Nanobody mutations against Paulinella YrbA

The target is the YrbA protein from Paulinella: MMSFQQIYQAICTLIPDAIIEIEDLTGTGDHISVQVISSTFTGLSRVKQHKLIYESLKKELTGGTIHAVVLNTKAL

The starting nanobody, numbered sequentially along the chain: QVQLVESGGGLVQAGGSLRLSCAASGRTSDITDTGWFRQAPGKEREFVAVVIGDGIMTDYAHSVKGRFTISRDNAKNTVYLQMNSLKPEDTAVYYCAVDLLFSDSDEYDYWGQGTQVTVSS

Predicted complex (target, then binder):
């Protein structure tokens, strides 16, 4: 079972100042919401914010038990 | 090198549902993001929803969260937008767009021609 700590660590590797909130949307642990707040996002388009998050998480999500991630990104 | 065809638009009563499809063809293996955008007359085009990667990651505009669901059928290279609880303010031309994995662009790389959605009160 993938833990939320693994998700935190993966995001922080590429976005060291990230403030991260993870919510289990269904109570089953496989459909989660991830909010990421960072000054790194200031001046980045939505496309670039998504690419950064996807790159940070894609290896952690490969073969894992997470079936859906709903993102919310905000700049500081 | 990617072509996008939207379908599923039409006229619907408020409270109704529609399902939009965005079929991708051409060199689709590099697509990372497929998004839906909409533009009402006299307004700027606005983001609606996006599915990222193999369909695991999504994002939604606040105005549609809880009512619209984006999904991807990887076998068909098709992305769907299920629109429920439609409101007159959802009336717009809906465009799908894709972004490629290694693109440096701040904008989506390829866009469809759009499909009209009209929600009557």
């Amino acid at each position: 079972m993938m833990s939320f700590q693994q998700i935190y660590q993966a995001i922080c590797t590429l976005i060291p100042d990230a403030i991260i909130e993870i919510e289990d949307l269904t109570g089953t642990g496989d459909h989660i919401s991830v909010q990421v707040i960072s000054s790194t996002f200031t001046g980045l388009s939505r496309v670039k914010q998504h690419k950064l998050i996807y790159e940070s998480l894609k290896k952690e999500l490969t073969g894992g038990t997470i079936h859906a991630v709903v993102l919310n990104t905000k700049a500081l | 090198q990617v072509q996008l065809v939207e379908s599923g638009g039409g006229l619907v009563q408020a409270g109704g549902s529609l399902r939009l499809s965005c079929a991708a063809s051409g060199r689709t293996s590099d697509i990372t993001d497929t998004g839906w955008f909409r533009q009402a007359p006299g307004k700027e085009r606005e983001f609606v929803a996006v599915v990222i990667g193999d369909g695991i990651m999504t994002d939604y505009a606040h105005s549609v969260k809880g009512r619209f669901t984006i999904s991807r059928d990887n076998a068909k290279n098709t992305v769907y937008l299920q629109m429920n609880s439609l409101k007159p303010e959802d009336t717009a031309v809906y465009y799908c767009a894709v972004d490629l994995l290694f693109s440096d662009s701040d904008e989506y790389d390829y866009w469809g021609q759009g499909t009209q959605v009209t929600v009557s009160s």

All structures and outcomes here come from computational prediction, and nothing has been measured in an assay.

The first variant carries D33→M in CDR1, where the aspartate only grazes the target's H50. Relative to the starting design, the mutation makes the nanobody a far better predicted binder, and it becomes the running best. The methionine lies against the target's V47, H50 and K51, and the binder's D104 gains a salt bridge to K48. A long, flexible, nonpolar side chain probably covers this helix face in a way that a short carboxylate cannot.

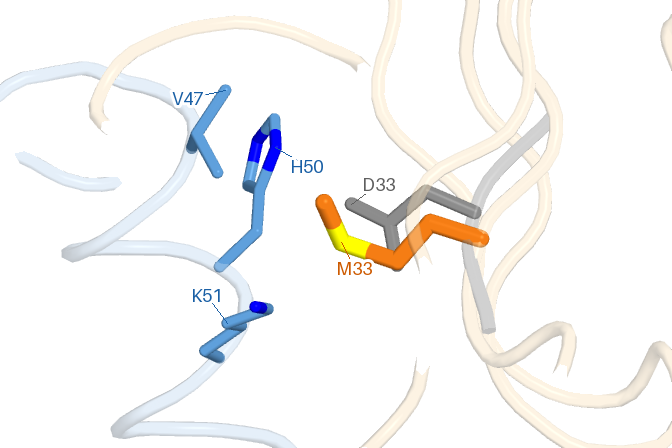
D33→M beside the target's V47, H50 and K51, with the old side chain gray, the new one orange and target residues blue. Each close-up shows one of several predicted models, with close polar atoms joined by dashes; the text goes by what most predictions agree on, which may be fewer bonds.

Next comes D59→E/D104→E. In CDR2, D59 hydrogen-bonds to the target's H50 and touches L71, while D104 in CDR3 pairs with K48. Benchmarked against the running best, this variant ranks far lower for predicted binding. The model cannot place it reliably on the target. Both charges are preserved, so the extra reach may matter, but we cannot tell at which position.

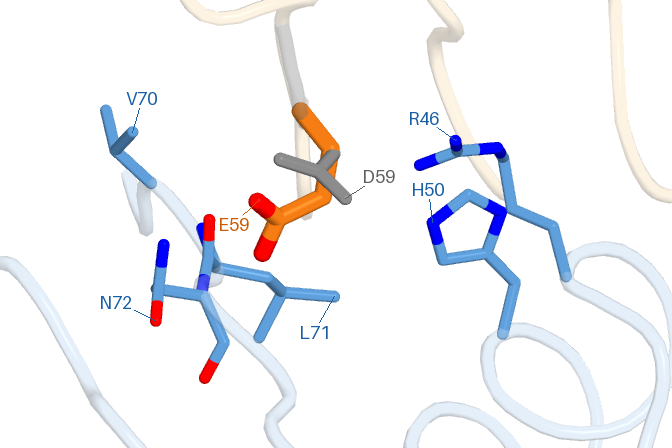
D59→E overlaid on the earlier design's pose, near the target's R46, H50, V70, L71 and N72.

T58→G removes a CDR2 side chain from a residue whose backbone hydrogen-bonds to the backbone of the target's V69 and L71. The variant is predicted to bind less strongly than the running best. Those bonds survive, so the contacts do not explain the loss. Threonine is β-branched and favors an extended chain, and glycine may leave this strand pairing too flexible.

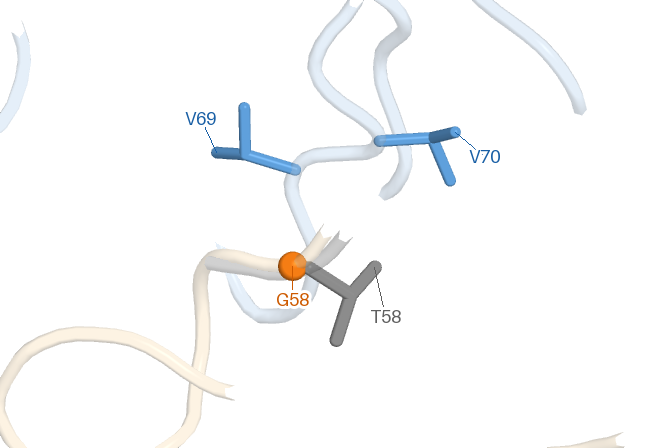
T58→G alongside the target's V69 and V70.

E107→I changes a CDR3 glutamate that just brushes the target's V47. This variant should bind less tightly than the running best, according to the model. Isoleucine gets no better purchase on V47, and although the binder's D106 settles against K48, the backbone of its L100 loses a hydrogen bond to K51. Perhaps the loop shifts, or misses a negative charge near these target lysines.

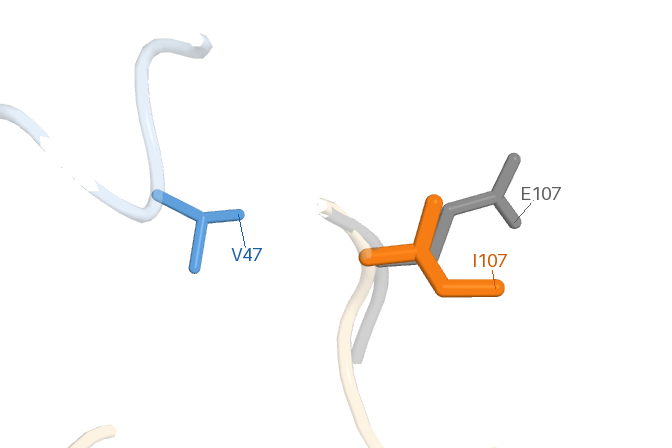
E107→I near the target's V47.

L101→I alters a CDR3 leucine in marginal contact with the target's K51. Relative to the running best, it gives an essentially equivalent predicted binder and is not kept. Isoleucine is just as peripheral, and the binder's D106 again leans on K48. With so little contact at 101, hydrophobic shape seems to matter little.

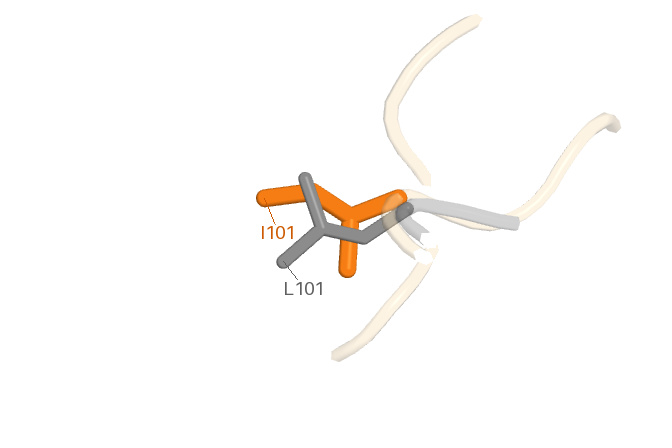
L101→I, with no target residue close enough to be drawn.

D106→Y replaces a CDR3 aspartate that hydrogen-bonds to the target's S45 and forms a salt bridge with K48. Benchmarked against the running best, the variant ranks lower in predicted binding. Tyrosine rests on both residues and has a backbone hydrogen bond to S45, but the salt bridge is gone, as is the bond from the binder's L100 to K51. Aromatic contact is apparently a poor trade for the charge pair.

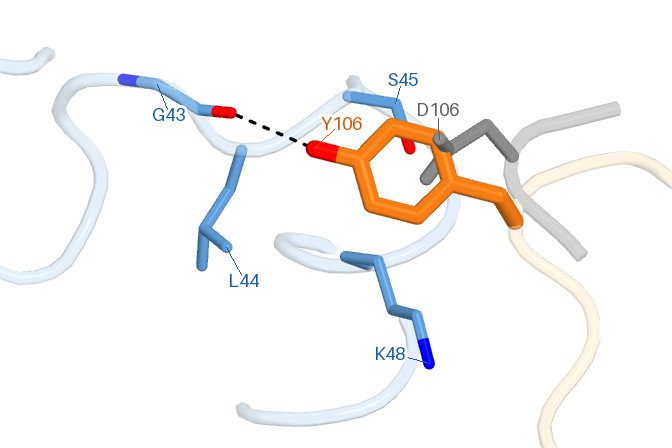
D106→Y among the target's G43, L44, S45 and K48.

T58→W/D106→H changes both the threonine paired with the target's V69 and L71 and the aspartate that engages S45 and K48. Predicted binding is far weaker than for the running best. Tryptophan keeps the backbone bonds and reaches the target's A68 and V70, while histidine touches K48 without a salt bridge. The binder's M33 also loses V47, its I56 loses A68, and its L100 loses the bond to K51. Bulk at 58 and lost charge at 106 could both contribute.

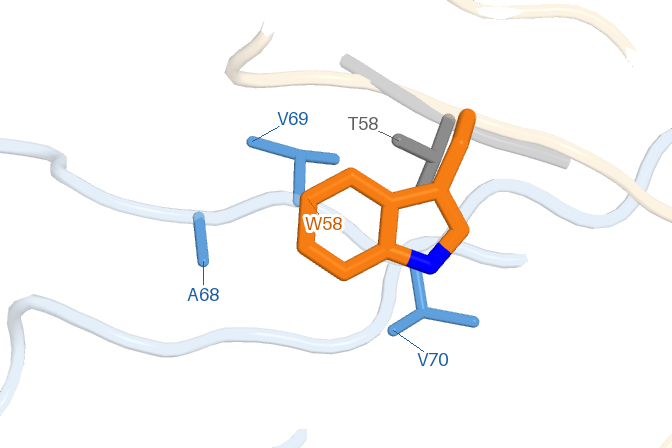
T58→W beside the target's A68, V69 and V70.

L101→E puts an acid in place of the leucine that skims the target's K51. The variant should, by prediction, bind more tightly, and it becomes the running best. Glutamate makes only slight contact with the target's K51 and K58, with no salt bridge in this structure. Longer-range attraction to these lysines is the likely benefit, something neither leucine nor isoleucine can offer.

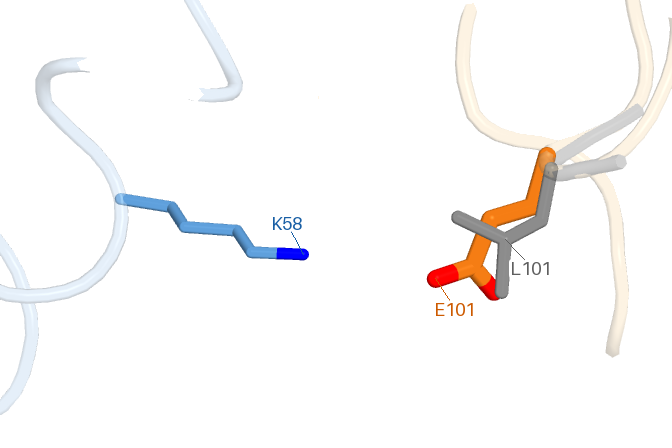
L101→E near the target's K58.

S105→D adds an acid to CDR3, at a serine lying loosely by the target's V47 and K48. Relative to the running best, it makes a poorer predicted binder. The new residue's backbone bonds to the target's K51, and the binder's D59 gains a salt bridge to R46. However, the binder's D104 loses K48, L100 loses K51, and I56 loses H67. An aspartate wedged between two others may rearrange the loop, so negative charge evidently needs the right placement.

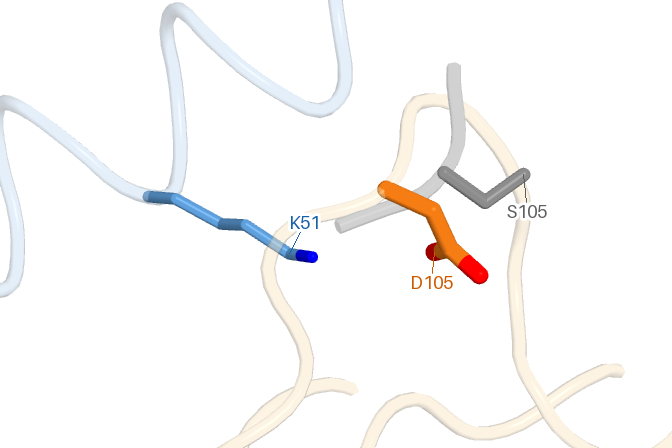
S105→D beside the target's K51.

S103→V changes a CDR3 serine whose backbone hydrogen-bonds to the target's K51. The variant ranks below the running best for predicted binding. Valine retains that bond, while the binder's L100 loses its bond to K51 and S105 gains one. The binder's T32 also picks up Y54, and its D59 picks up R46. These contacts offer no clear explanation, though the loop may prefer a small, polar residue here.

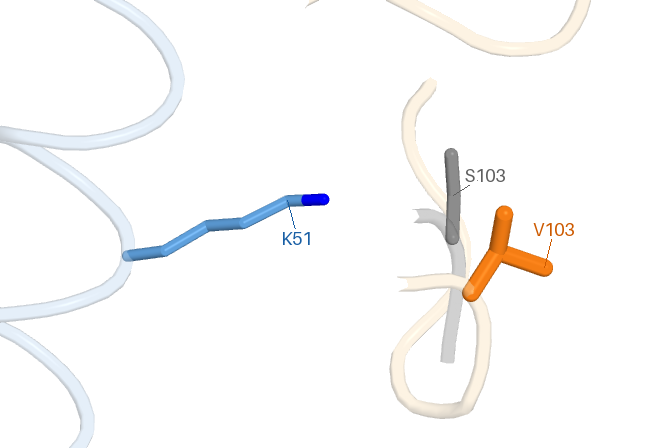
S103→V next to the target's K51.

I56→W enlarges a CDR2 residue that sits against the target's H67 and A68 and shares a backbone hydrogen bond with V69. The variant is computed to bind less strongly than the running best. The backbone bond holds, but tryptophan contacts the target's Y54, K58 and L61 instead. A compact, branched hydrophobe probably fits better between the target's helix and strand.

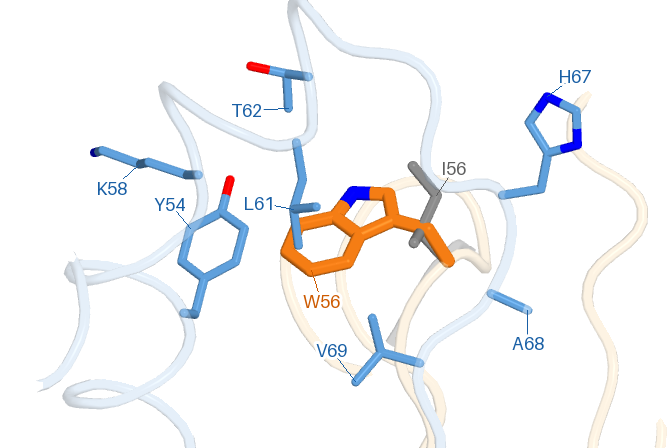
I56→W among the target's Y54, K58, L61, H67, A68 and V69.

G53→A/D59→E combines two CDR2 mutations. The glycine hardly reaches the target's Y54, and the aspartate hydrogen-bonds to H50 and touches L71. This variant is expected to bind more tightly, and it takes over as the running best.

Alanine nestles against the target's Y54 and L61. Glutamate keeps H50 and L71, forms a salt bridge with R46, touches N72, and hydrogen-bonds to the side chain and backbone of T73. The binder's T32 and E101 gain Y54 and its D104 gains a backbone bond to K48, while M33 gives up K51 and I56 gives up H67 and A68. The added methyl and the longer acid could both help, and neither is tested alone. Since E59 is accommodated here, suspicion for the earlier D59→E/D104→E loss shifts toward D104→E, although the backgrounds differ.

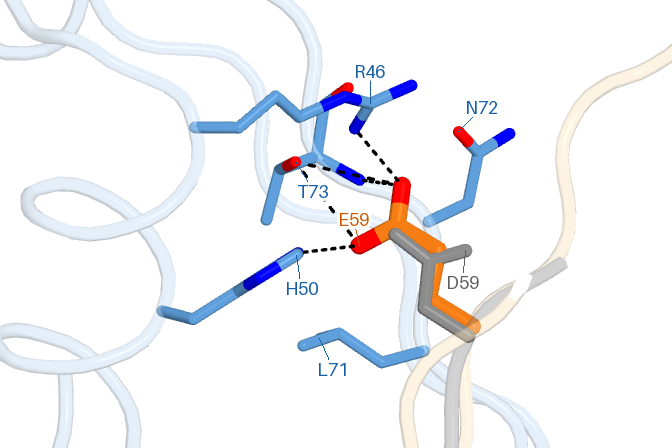
D59→E among the target's R46, H50, L71, N72 and T73.

E101→P/S103→R changes the glutamate that now touches the target's Y54 and forms a salt bridge with K58, along with the serine bonded to K51. Relative to the running best, the pair makes a far poorer predicted binder. No dependable complex emerges. Proline removes an acid and constrains the backbone, while arginine brings positive charge toward the target's lysines, and either could unsettle CDR3.

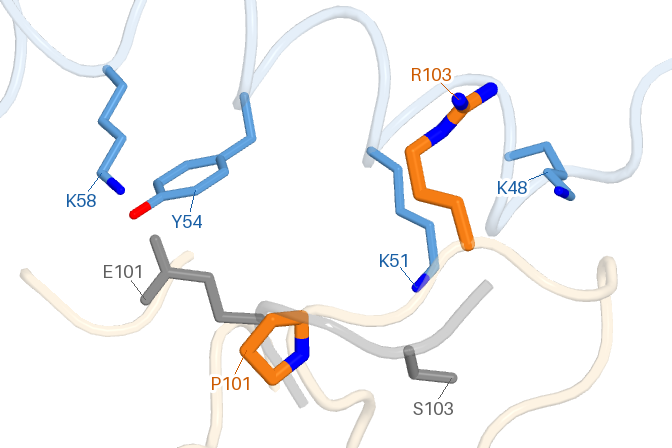
E101→P/S103→R overlaid on the earlier design's pose, near the target's K48, K51, Y54 and K58.

T32→R lengthens a CDR1 residue resting on the target's Y54. Benchmarked against the running best, the variant ranks about equally for predicted binding and is not carried forward. Arginine keeps Y54 and forms a salt bridge with the target's E55, but also comes close to the positive K51. The attraction and repulsion may roughly cancel.

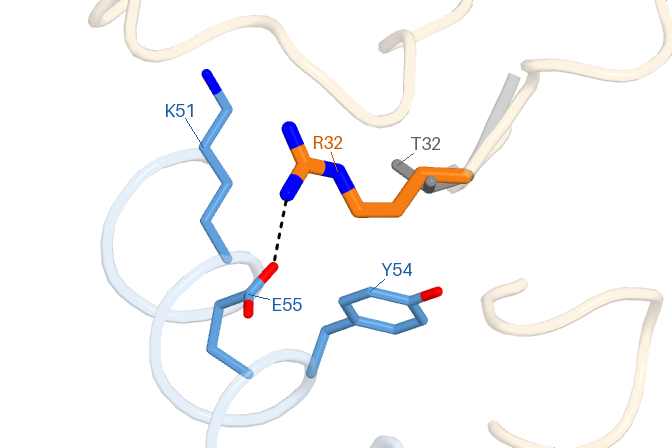
T32→R beside the target's K51, Y54 and E55.

T32→E/T58→L replaces the threonine on the target's Y54 and the one paired with V69 and L71. The variant is predicted to bind far less strongly than the running best. Glutamate still touches Y54, and leucine keeps the backbone bonds while adding V70. The binder's M57 gains Y54, but its A53 and I56 both lose L61, and E101 loses Y54. Leucine lacks threonine's β-branch and may shift CDR2, while glutamate could be repelled by the target's E55. The two effects cannot be separated.

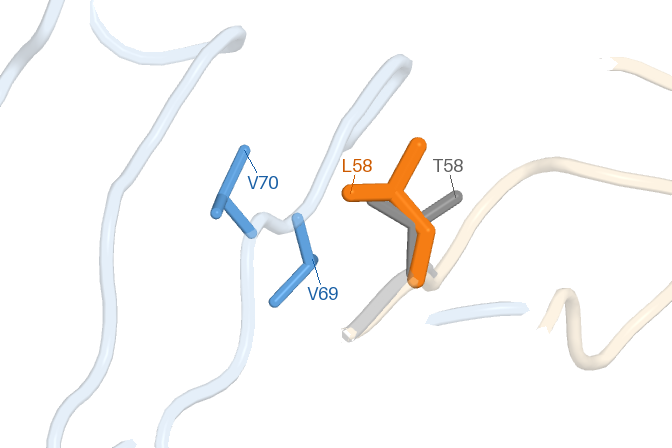
T58→L alongside the target's V69 and V70.

D106→L revisits the aspartate that forms a salt bridge with the target's K48 and a backbone hydrogen bond with S45. In the model, this variant should bind far less tightly than the running best. Its position on the target becomes uncertain. Leucine is close to aspartate in shape, so the missing carboxylate is the likely cause, consistent with the tyrosine result.

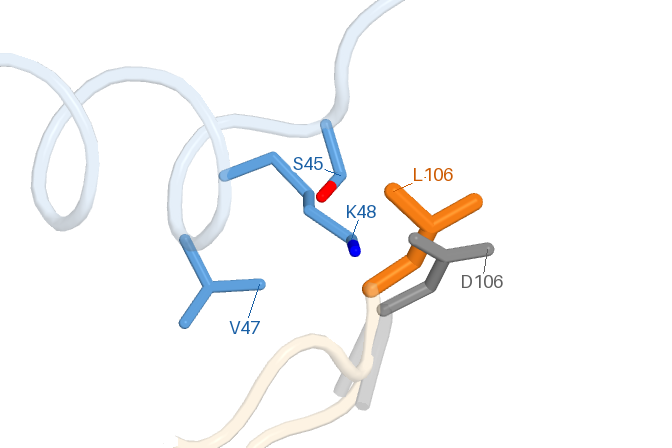
D106→L overlaid on the earlier design's pose, near the target's S45, V47 and K48.

Y108→D swaps out a CDR3 tyrosine that lies against the target's V47. Relative to the running best, the mutation makes a far poorer predicted binder. There is no trustworthy bound structure to inspect. The ring probably shields V47 and may support the loop itself, and a short, charged side chain would serve neither role well.

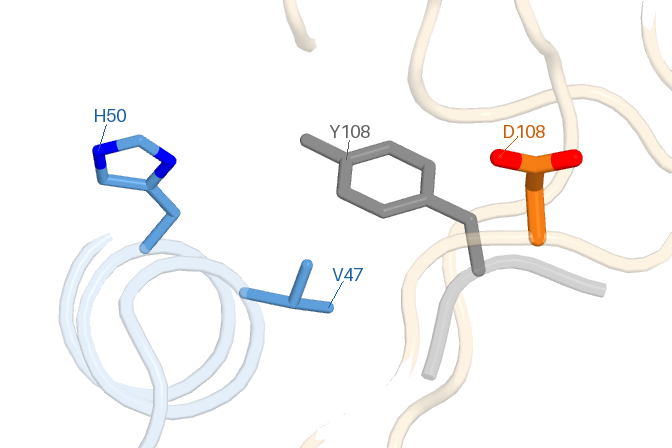
Y108→D near the target's V47 and H50.

I56→T/D106→I changes the isoleucine that now touches the target's L61 and bonds to V69, together with the aspartate paired with K48. The variant ranks far below the running best for predicted binding. The model finds no convincing way to seat it. Threonine offers L61 less nonpolar surface and isoleucine cannot pair with K48, though their shares of the loss are unknown.

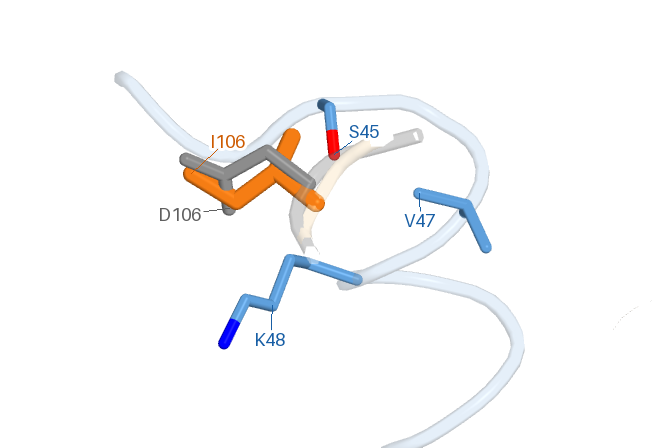
D106→I overlaid on the earlier design's pose, near the target's S45, V47 and K48.

The best design overall carries D33→M/G53→A/D59→E/L101→E. It has a confidently modelled interface and is predicted to bind far better than the start.

Its sequence is: QVQLVESGGGLVQAGGSLRLSCAASGRTSDITMTGWFRQAPGKEREFVAVVIADGIMTEYAHSVKGRFTISRDNAKNTVYLQMNSLKPEDTAVYYCAVDLEFSDSDEYDYWGQGTQVTVSS

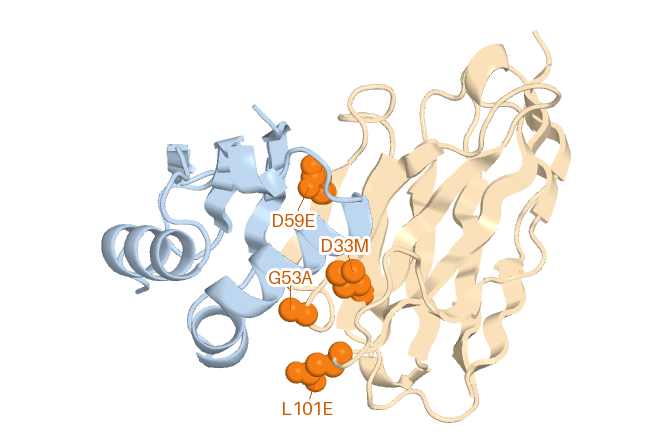
The final complex, with the target pale blue, the binder pale orange and the side chains that differ from the start as orange spheres.

The predictions favor a binder that covers the target's helix from V47 to Y54 with nonpolar side chains. Methionine at binder position 33 gives the largest gain from a single mutation, and Y108 appears important over V47. The binder's F47, V50 and I52 gather around the target's H50, while its A53, I56 and M57 cover L61. Along the target's V69 and L71, the predictions favor backbone pairing with CDR2, with isoleucine at 56 and threonine at 58.

Around this core, they favor acids placed against particular basic residues of the target: the binder's E59 at R46, D99 at K51, E101 at K58, and D104 and D106 at K48. They disfavor removing the acid at binder position 106 or 107, adding one at 105 or 108, replacing the serine at 103, and putting tryptophan at 56 or glycine at 58. Larger residues at 58 also fare badly, though only in combination with other mutations. A new contact alone is no guarantee of better predicted binding, especially when it displaces an existing one.